The target is the Ig-like C2-type domain of human macrophage colony-stimulating factor 1 receptor.

Target sequence: PWNVLAQEVVVFEDQDALLPCLLTDPVLEAGVSLVRVRGRPLMRHTNYSFSPWHGFTIHRAKFIQSQDYQCSALMGGRKVMSISIRLKVQK

Starting minibinder sequence: MELRLGDARVELRASPSPSGRAYIVVAVVERRGRRRAVEAQLPKSKVEELPPRFFRELEESLAGLRGLLDEREARAVARAARPYFERWRRSQ

All structures and changes in binding described here are computed predictions, not measurements.

## Glu39 to Asn, Leu42 to Ile

The first variant swaps binder Glu39 to Asn and Leu42 to Ile, and is predicted to be neutral. Both sit on the binder's fourth strand, which pairs with the target. Asn39 keeps the backbone hydrogen bonds to target Glu8 and Val10 and adds contact with Ala6 and Val9. Ile42 grazes target Gln15, whereas leucine had no consistent partner. The starting design remains the template, the best design so far, on which the next variant is built.

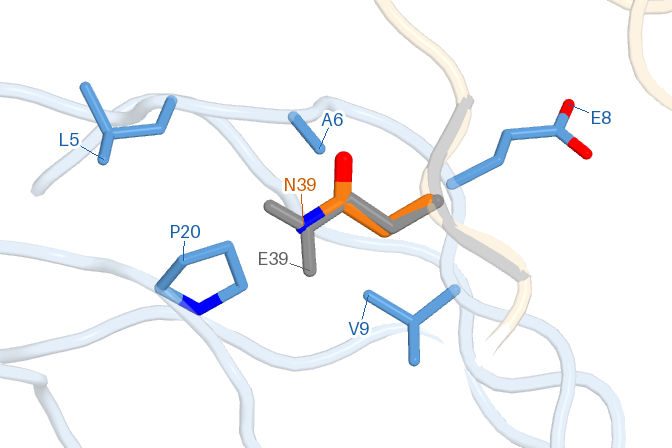
Glu39 to Asn, with the old side chain gray, the new one orange, and target Leu5, Ala6, Glu8, Val9 and Pro20 blue. Throughout, dashed lines are the polar contacts of just the one model drawn; the text follows the consensus of the predictions, so the two can differ.

## Phe54 to Leu

Swapping Phe54 to Leu in the binder's first helix probably lowers predicted affinity. The phenylalanine rests against target Phe12, which the smaller leucine seems unable to reach here. Binder Ser61 also loses its hydrogen bond to target Lys88. The template keeps Phe54.

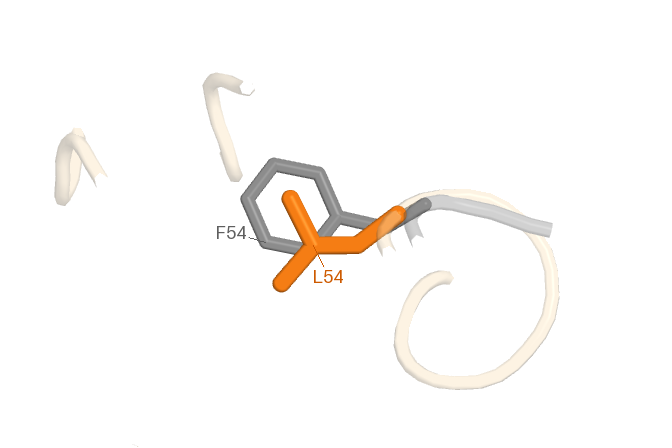
Phe54 to Leu, with the old binder overlaid on the new pose and no target residue near enough to draw.

## Pro18 to His, Arg53 to Ser

With binder Pro18 changed to His and Arg53 to Ser, predicted affinity falls sharply. In the template, the loop proline lies against target Leu18 and His54, while the helix arginine touches target Phe12 and hydrogen-bonds to the backbone of Lys91. The variant cannot be placed reliably on the target, so its contacts are unknown. Either swap could be responsible, and both are dropped.

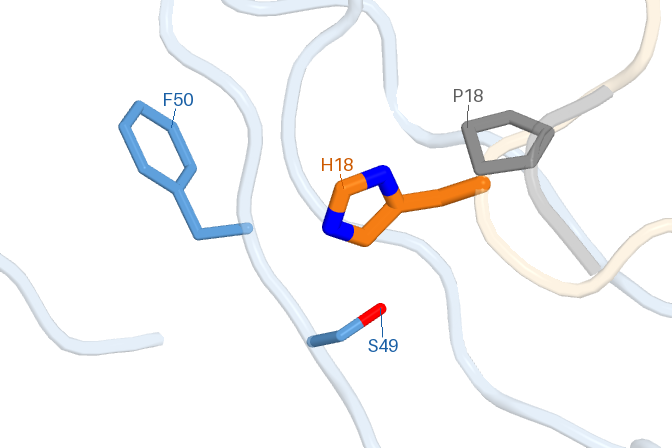
Pro18 to His near target Ser49 and Phe50, with the old binder overlaid on the new pose.

## Ala40 to Leu, Ser61 to Arg

Together, Ala40 to Leu on the binder's pairing strand and Ser61 to Arg on its first helix are predicted to destabilize the complex greatly. Leu40 settles against target Val10, which alanine only brushed. Arg61 trades serine's hydrogen bonds to target Glu8 and Lys88 for a salt bridge with Glu8 and contact with Val10, but brings its positive charge near target Arg86.

Binder Glu57 also lets go of target Gln90, and binder Arg21 loses its salt bridge to target Asp16. Repulsion and crowding may outweigh the new contacts, though the swaps' effects cannot be separated. Neither is kept.

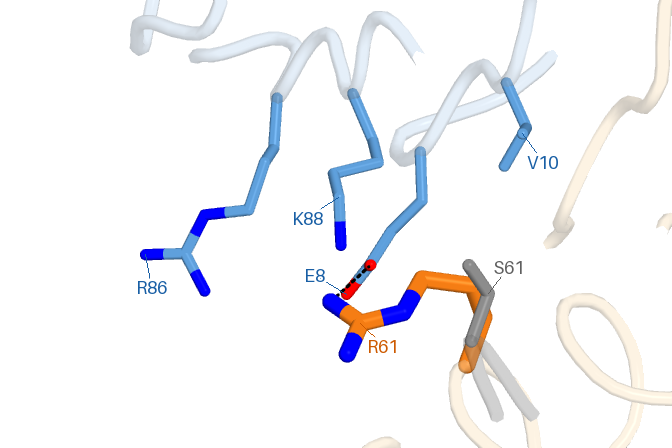
Ser61 to Arg among target Glu8, Val10, Arg86 and Lys88.

## Leu42 to Ile

On its own, binder Leu42 to Ile is expected to enhance affinity. Neither side chain holds a lasting contact with the target, although neighboring Gln41 now touches target Leu18. Isoleucine branches close to the backbone and favors strands, so it may steady this one. That would be a context-dependent benefit, since none appeared alongside Asn39 earlier. This variant becomes the template.

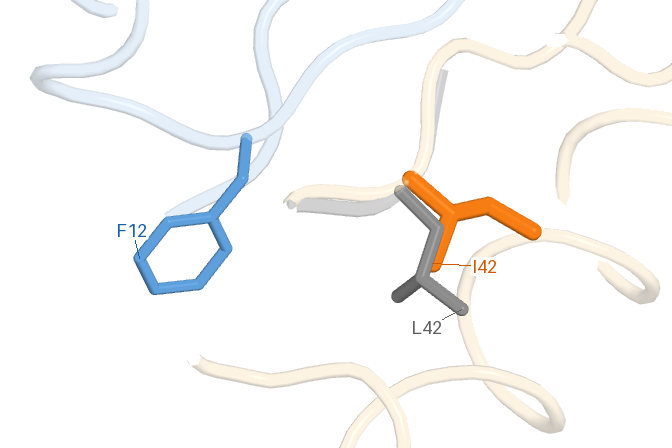
Leu42 to Ile beside target Phe12.

## Ile24 to Val, Arg35 to Ala, Ser61 to Arg

A variant combining binder Ile24 to Val, Arg35 to Ala and Ser61 to Arg is far inferior by the score. In the template, Ile24 and Arg35 only skim target Leu18 and Gln7, respectively, and the variant yields no trustworthy pose for comparison. Arg61 has now appeared in two large losses, which makes it a suspect without isolating it. The template stands.

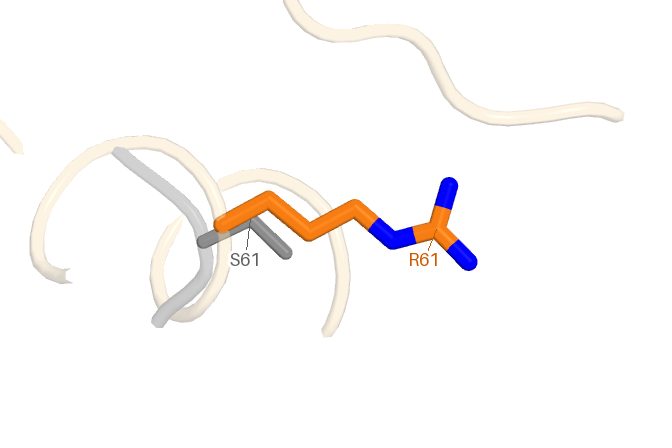
Ser61 to Arg, with the old binder overlaid on the new pose and no target residue within drawing range.

## Glu57 to Asp

Shortening binder Glu57 to Asp leaves predicted affinity about level. In this template, the glutamate reaches from the first helix to target Val10 and Gln90 and forms a salt bridge with Lys88. Aspartate touches target Phe12 instead. A new salt bridge between binder Arg36 and target Glu8 may help offset the losses. Glu57 stays.

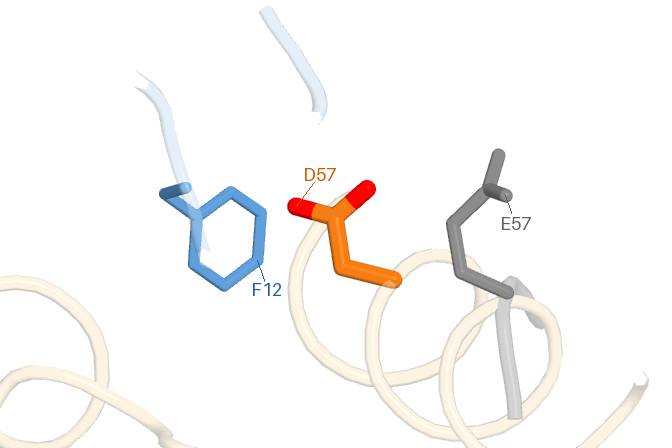
Glu57 to Asp near target Phe12, with the old binder overlaid on the new pose.

## Ala37 to His

The swap of Ala37 to His, on the binder's pairing strand, is expected to reduce affinity severely. Alanine sits against target Ala6 and makes backbone hydrogen bonds with Gln7 and Glu8. Histidine adds packing and a hydrogen bond to target Leu5, but the Glu8 bond disappears, as does binder Arg36's contact with target Gln7. The rigid ring may fit poorly where the backbones meet. The swap is discarded.

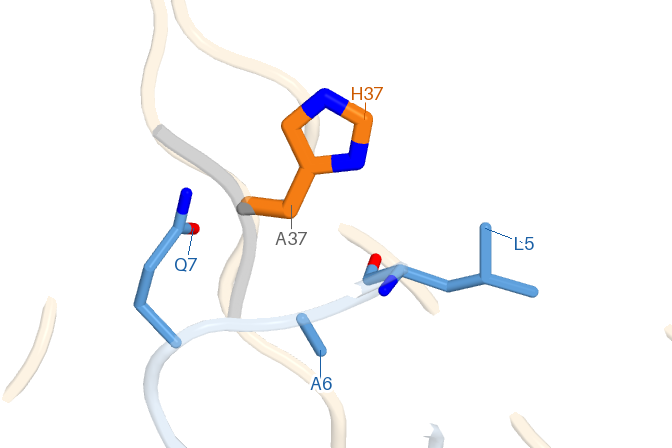
Ala37 to His alongside target Leu5, Ala6 and Gln7.

## Ser19 to Asp, Glu71 to Pro

When binder Ser19 changes to Asp and Glu71 to Pro, predicted affinity rises. The contacts do not explain why. Ser19, in a loop, had no regular partner, and Asp19 lies near target Asp16, a normally unfavorable meeting of like charges. Position 71, in the second helix, has no persistent target contact either way. Both swaps enter the template.

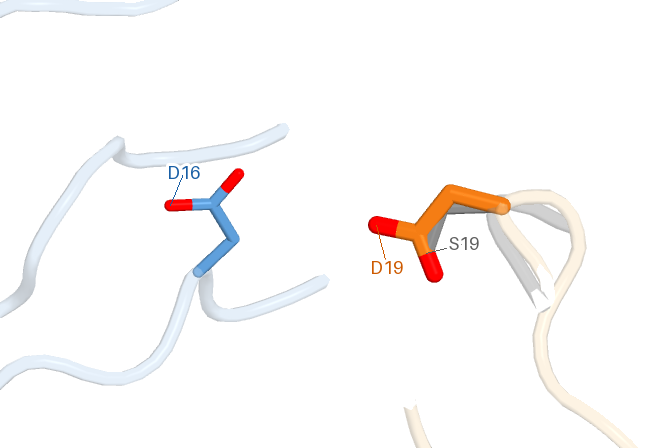
Ser19 to Asp near target Asp16.

## Ala40 to Ile, Phe54 to Leu

Pairing binder Ala40 to Ile with Phe54 to Leu is predicted to be neutral. Ile40 makes fuller contact with target Val10 than alanine did. Phe54 spans target Val10, Val11 and Phe12 in this template, while Leu54 retains only Phe12. Added bulk at position 40 may make up for the smaller residue at 54, which was probably harmful alone. The template is unchanged.

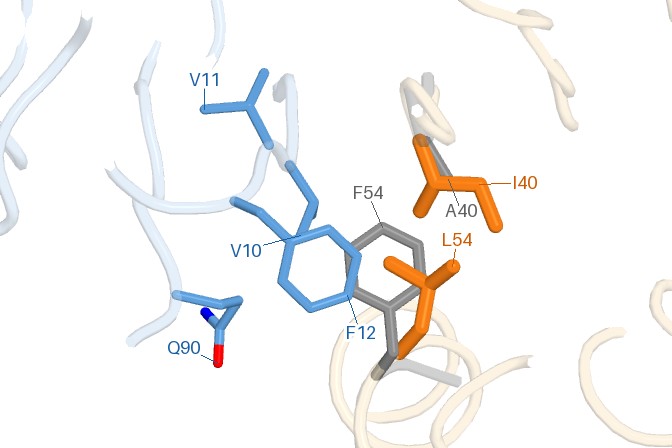
Phe54 to Leu and Ala40 to Ile with target Val10, Val11, Phe12 and Gln90.

## Val28 to Ala, Glu39 to Asn, Pro52 to Asp

The binder swaps Val28 to Ala, Glu39 to Asn and Pro52 to Asp are jointly predicted to stabilize the complex. Asn39 gives up contact with target Ala6 but preserves the backbone bonds to Glu8 and Val10. Positions 28, in the third strand, and 52, in the first helix, have no regular target partner before or after.

The benefit may be indirect: binder Ile42 and Arg53 now meet target Phe12 as Pro43 leaves it, and binder Ala37 regains a backbone bond to target Glu8. No single swap can take the credit, and all three are carried forward.

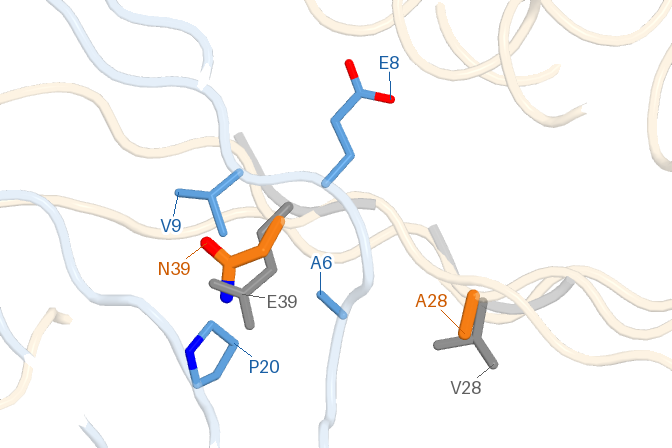
Glu39 to Asn and Val28 to Ala with target Ala6, Glu8, Val9 and Pro20.

## Pro16 to Ala, Phe54 to Tyr

Changing binder Pro16 to Ala and Phe54 to Tyr is predicted to be deleterious. Tyrosine keeps the contact with target Phe12 and adds a hydrogen bond to Gln15, but binder Ile42 and Leu50 come away from Phe12. Accommodating the hydroxyl may disturb that hydrophobic cluster. Position 16 has no lasting target contact in either form, though it could affect the fold. Neither swap is adopted.

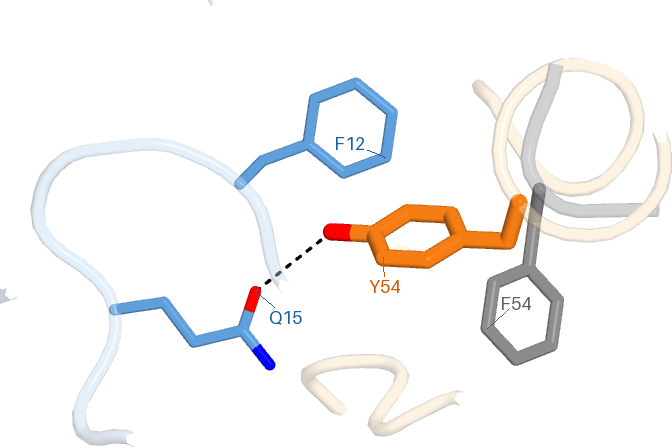
Phe54 to Tyr beside target Phe12 and Gln15.

## Gln41 to Tyr, Arg53 to Gln

After swapping binder Gln41 to Tyr and Arg53 to Gln, predicted affinity falls steeply. Gln41 is well connected, with hydrogen bonds to target Val10, Gln15 and Leu18 and packing against Val11 and Leu18. The variant docks differently, with Tyr41 against target Gln15 and Asp16, and Gln53 lacking arginine's hold on target Phe12 and Lys91. Losing either anchor could explain the shift, and the template retains both.

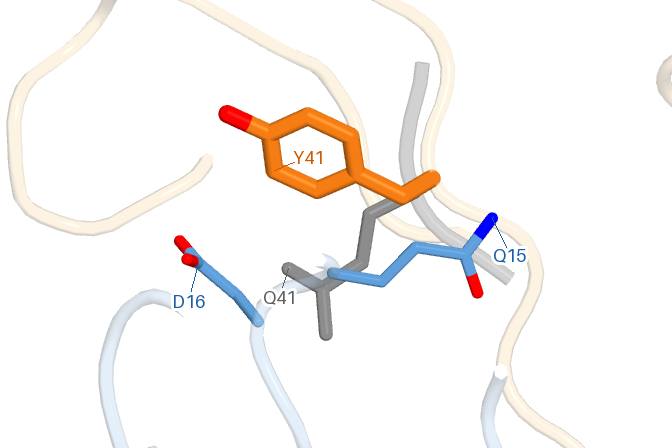
Gln41 to Tyr near target Gln15 and Asp16, with the old binder overlaid on the new pose.

## Ala37 to Gln

Binder Ala37 to Gln makes little difference to predicted affinity. Like histidine, glutamine reaches target Leu5, but it preserves alanine's backbone bond to target Glu8. Its flexibility may suit this spot better than a ring does. That bond is unlikely to be the whole story, since an earlier template did without it. Ala37 stays.

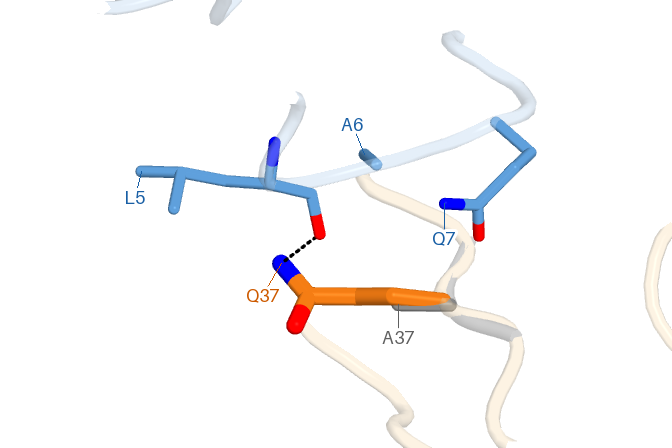
Ala37 to Gln alongside target Leu5, Ala6 and Gln7.

## What this target wants

The best design is the variant that added Val28 to Ala, Glu39 to Asn and Pro52 to Asp to the earlier Leu42 to Ile, Ser19 to Asp and Glu71 to Pro. It is far superior to the start by the score, and its interface is predicted with confidence.

Final sequence: MELRLGDARVELRASPSPDGRAYIVVAAVERRGRRRAVNAQIPKSKVEELPDRFFRELEESLAGLRGLLDPREARAVARAARPYFERWRRSQ

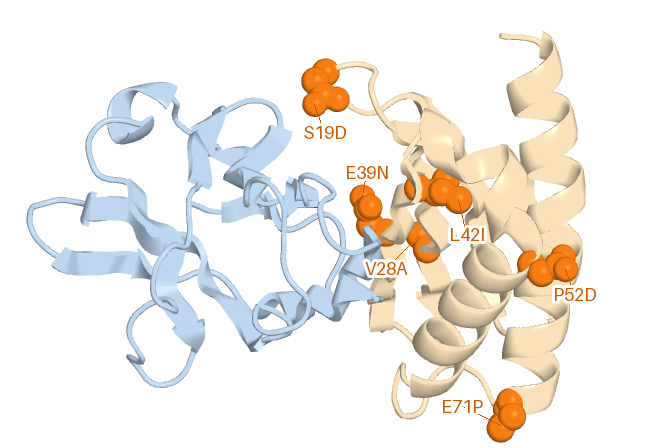
The final complex, with the target pale blue, the binder pale orange and side chains that differ from the start as orange spheres.

The predictions favor a binder strand that pairs, through positions 37, 39 and 41, with the backbone of target Gln7, Glu8 and Val10. They accept alanine or glutamine at 37 and glutamate or asparagine at 39, and favor keeping glutamine at 41 and isoleucine at 42. Target Phe12 is surrounded by nonpolar surface from binder Ile42, Leu50, Phe54 and the long side chains of Lys46 and Arg53. At the edges, binder Pro18 covers target Leu18 and His54, Glu57 hydrogen-bonds to target Gln90, and the small, polar Ser61 links target Glu8 and Lys88.

The predictions argue against histidine at binder position 37 and probably against leucine at 54 on its own. Arginine at 61, tyrosine at 41 or 54, and replacing Pro18 or Arg53 also look risky, though each was tried only in combination. Extra contacts from larger side chains bring no predicted gain in these variants. The favored swaps lie mostly beside or away from the interface and leave its main anchors in place.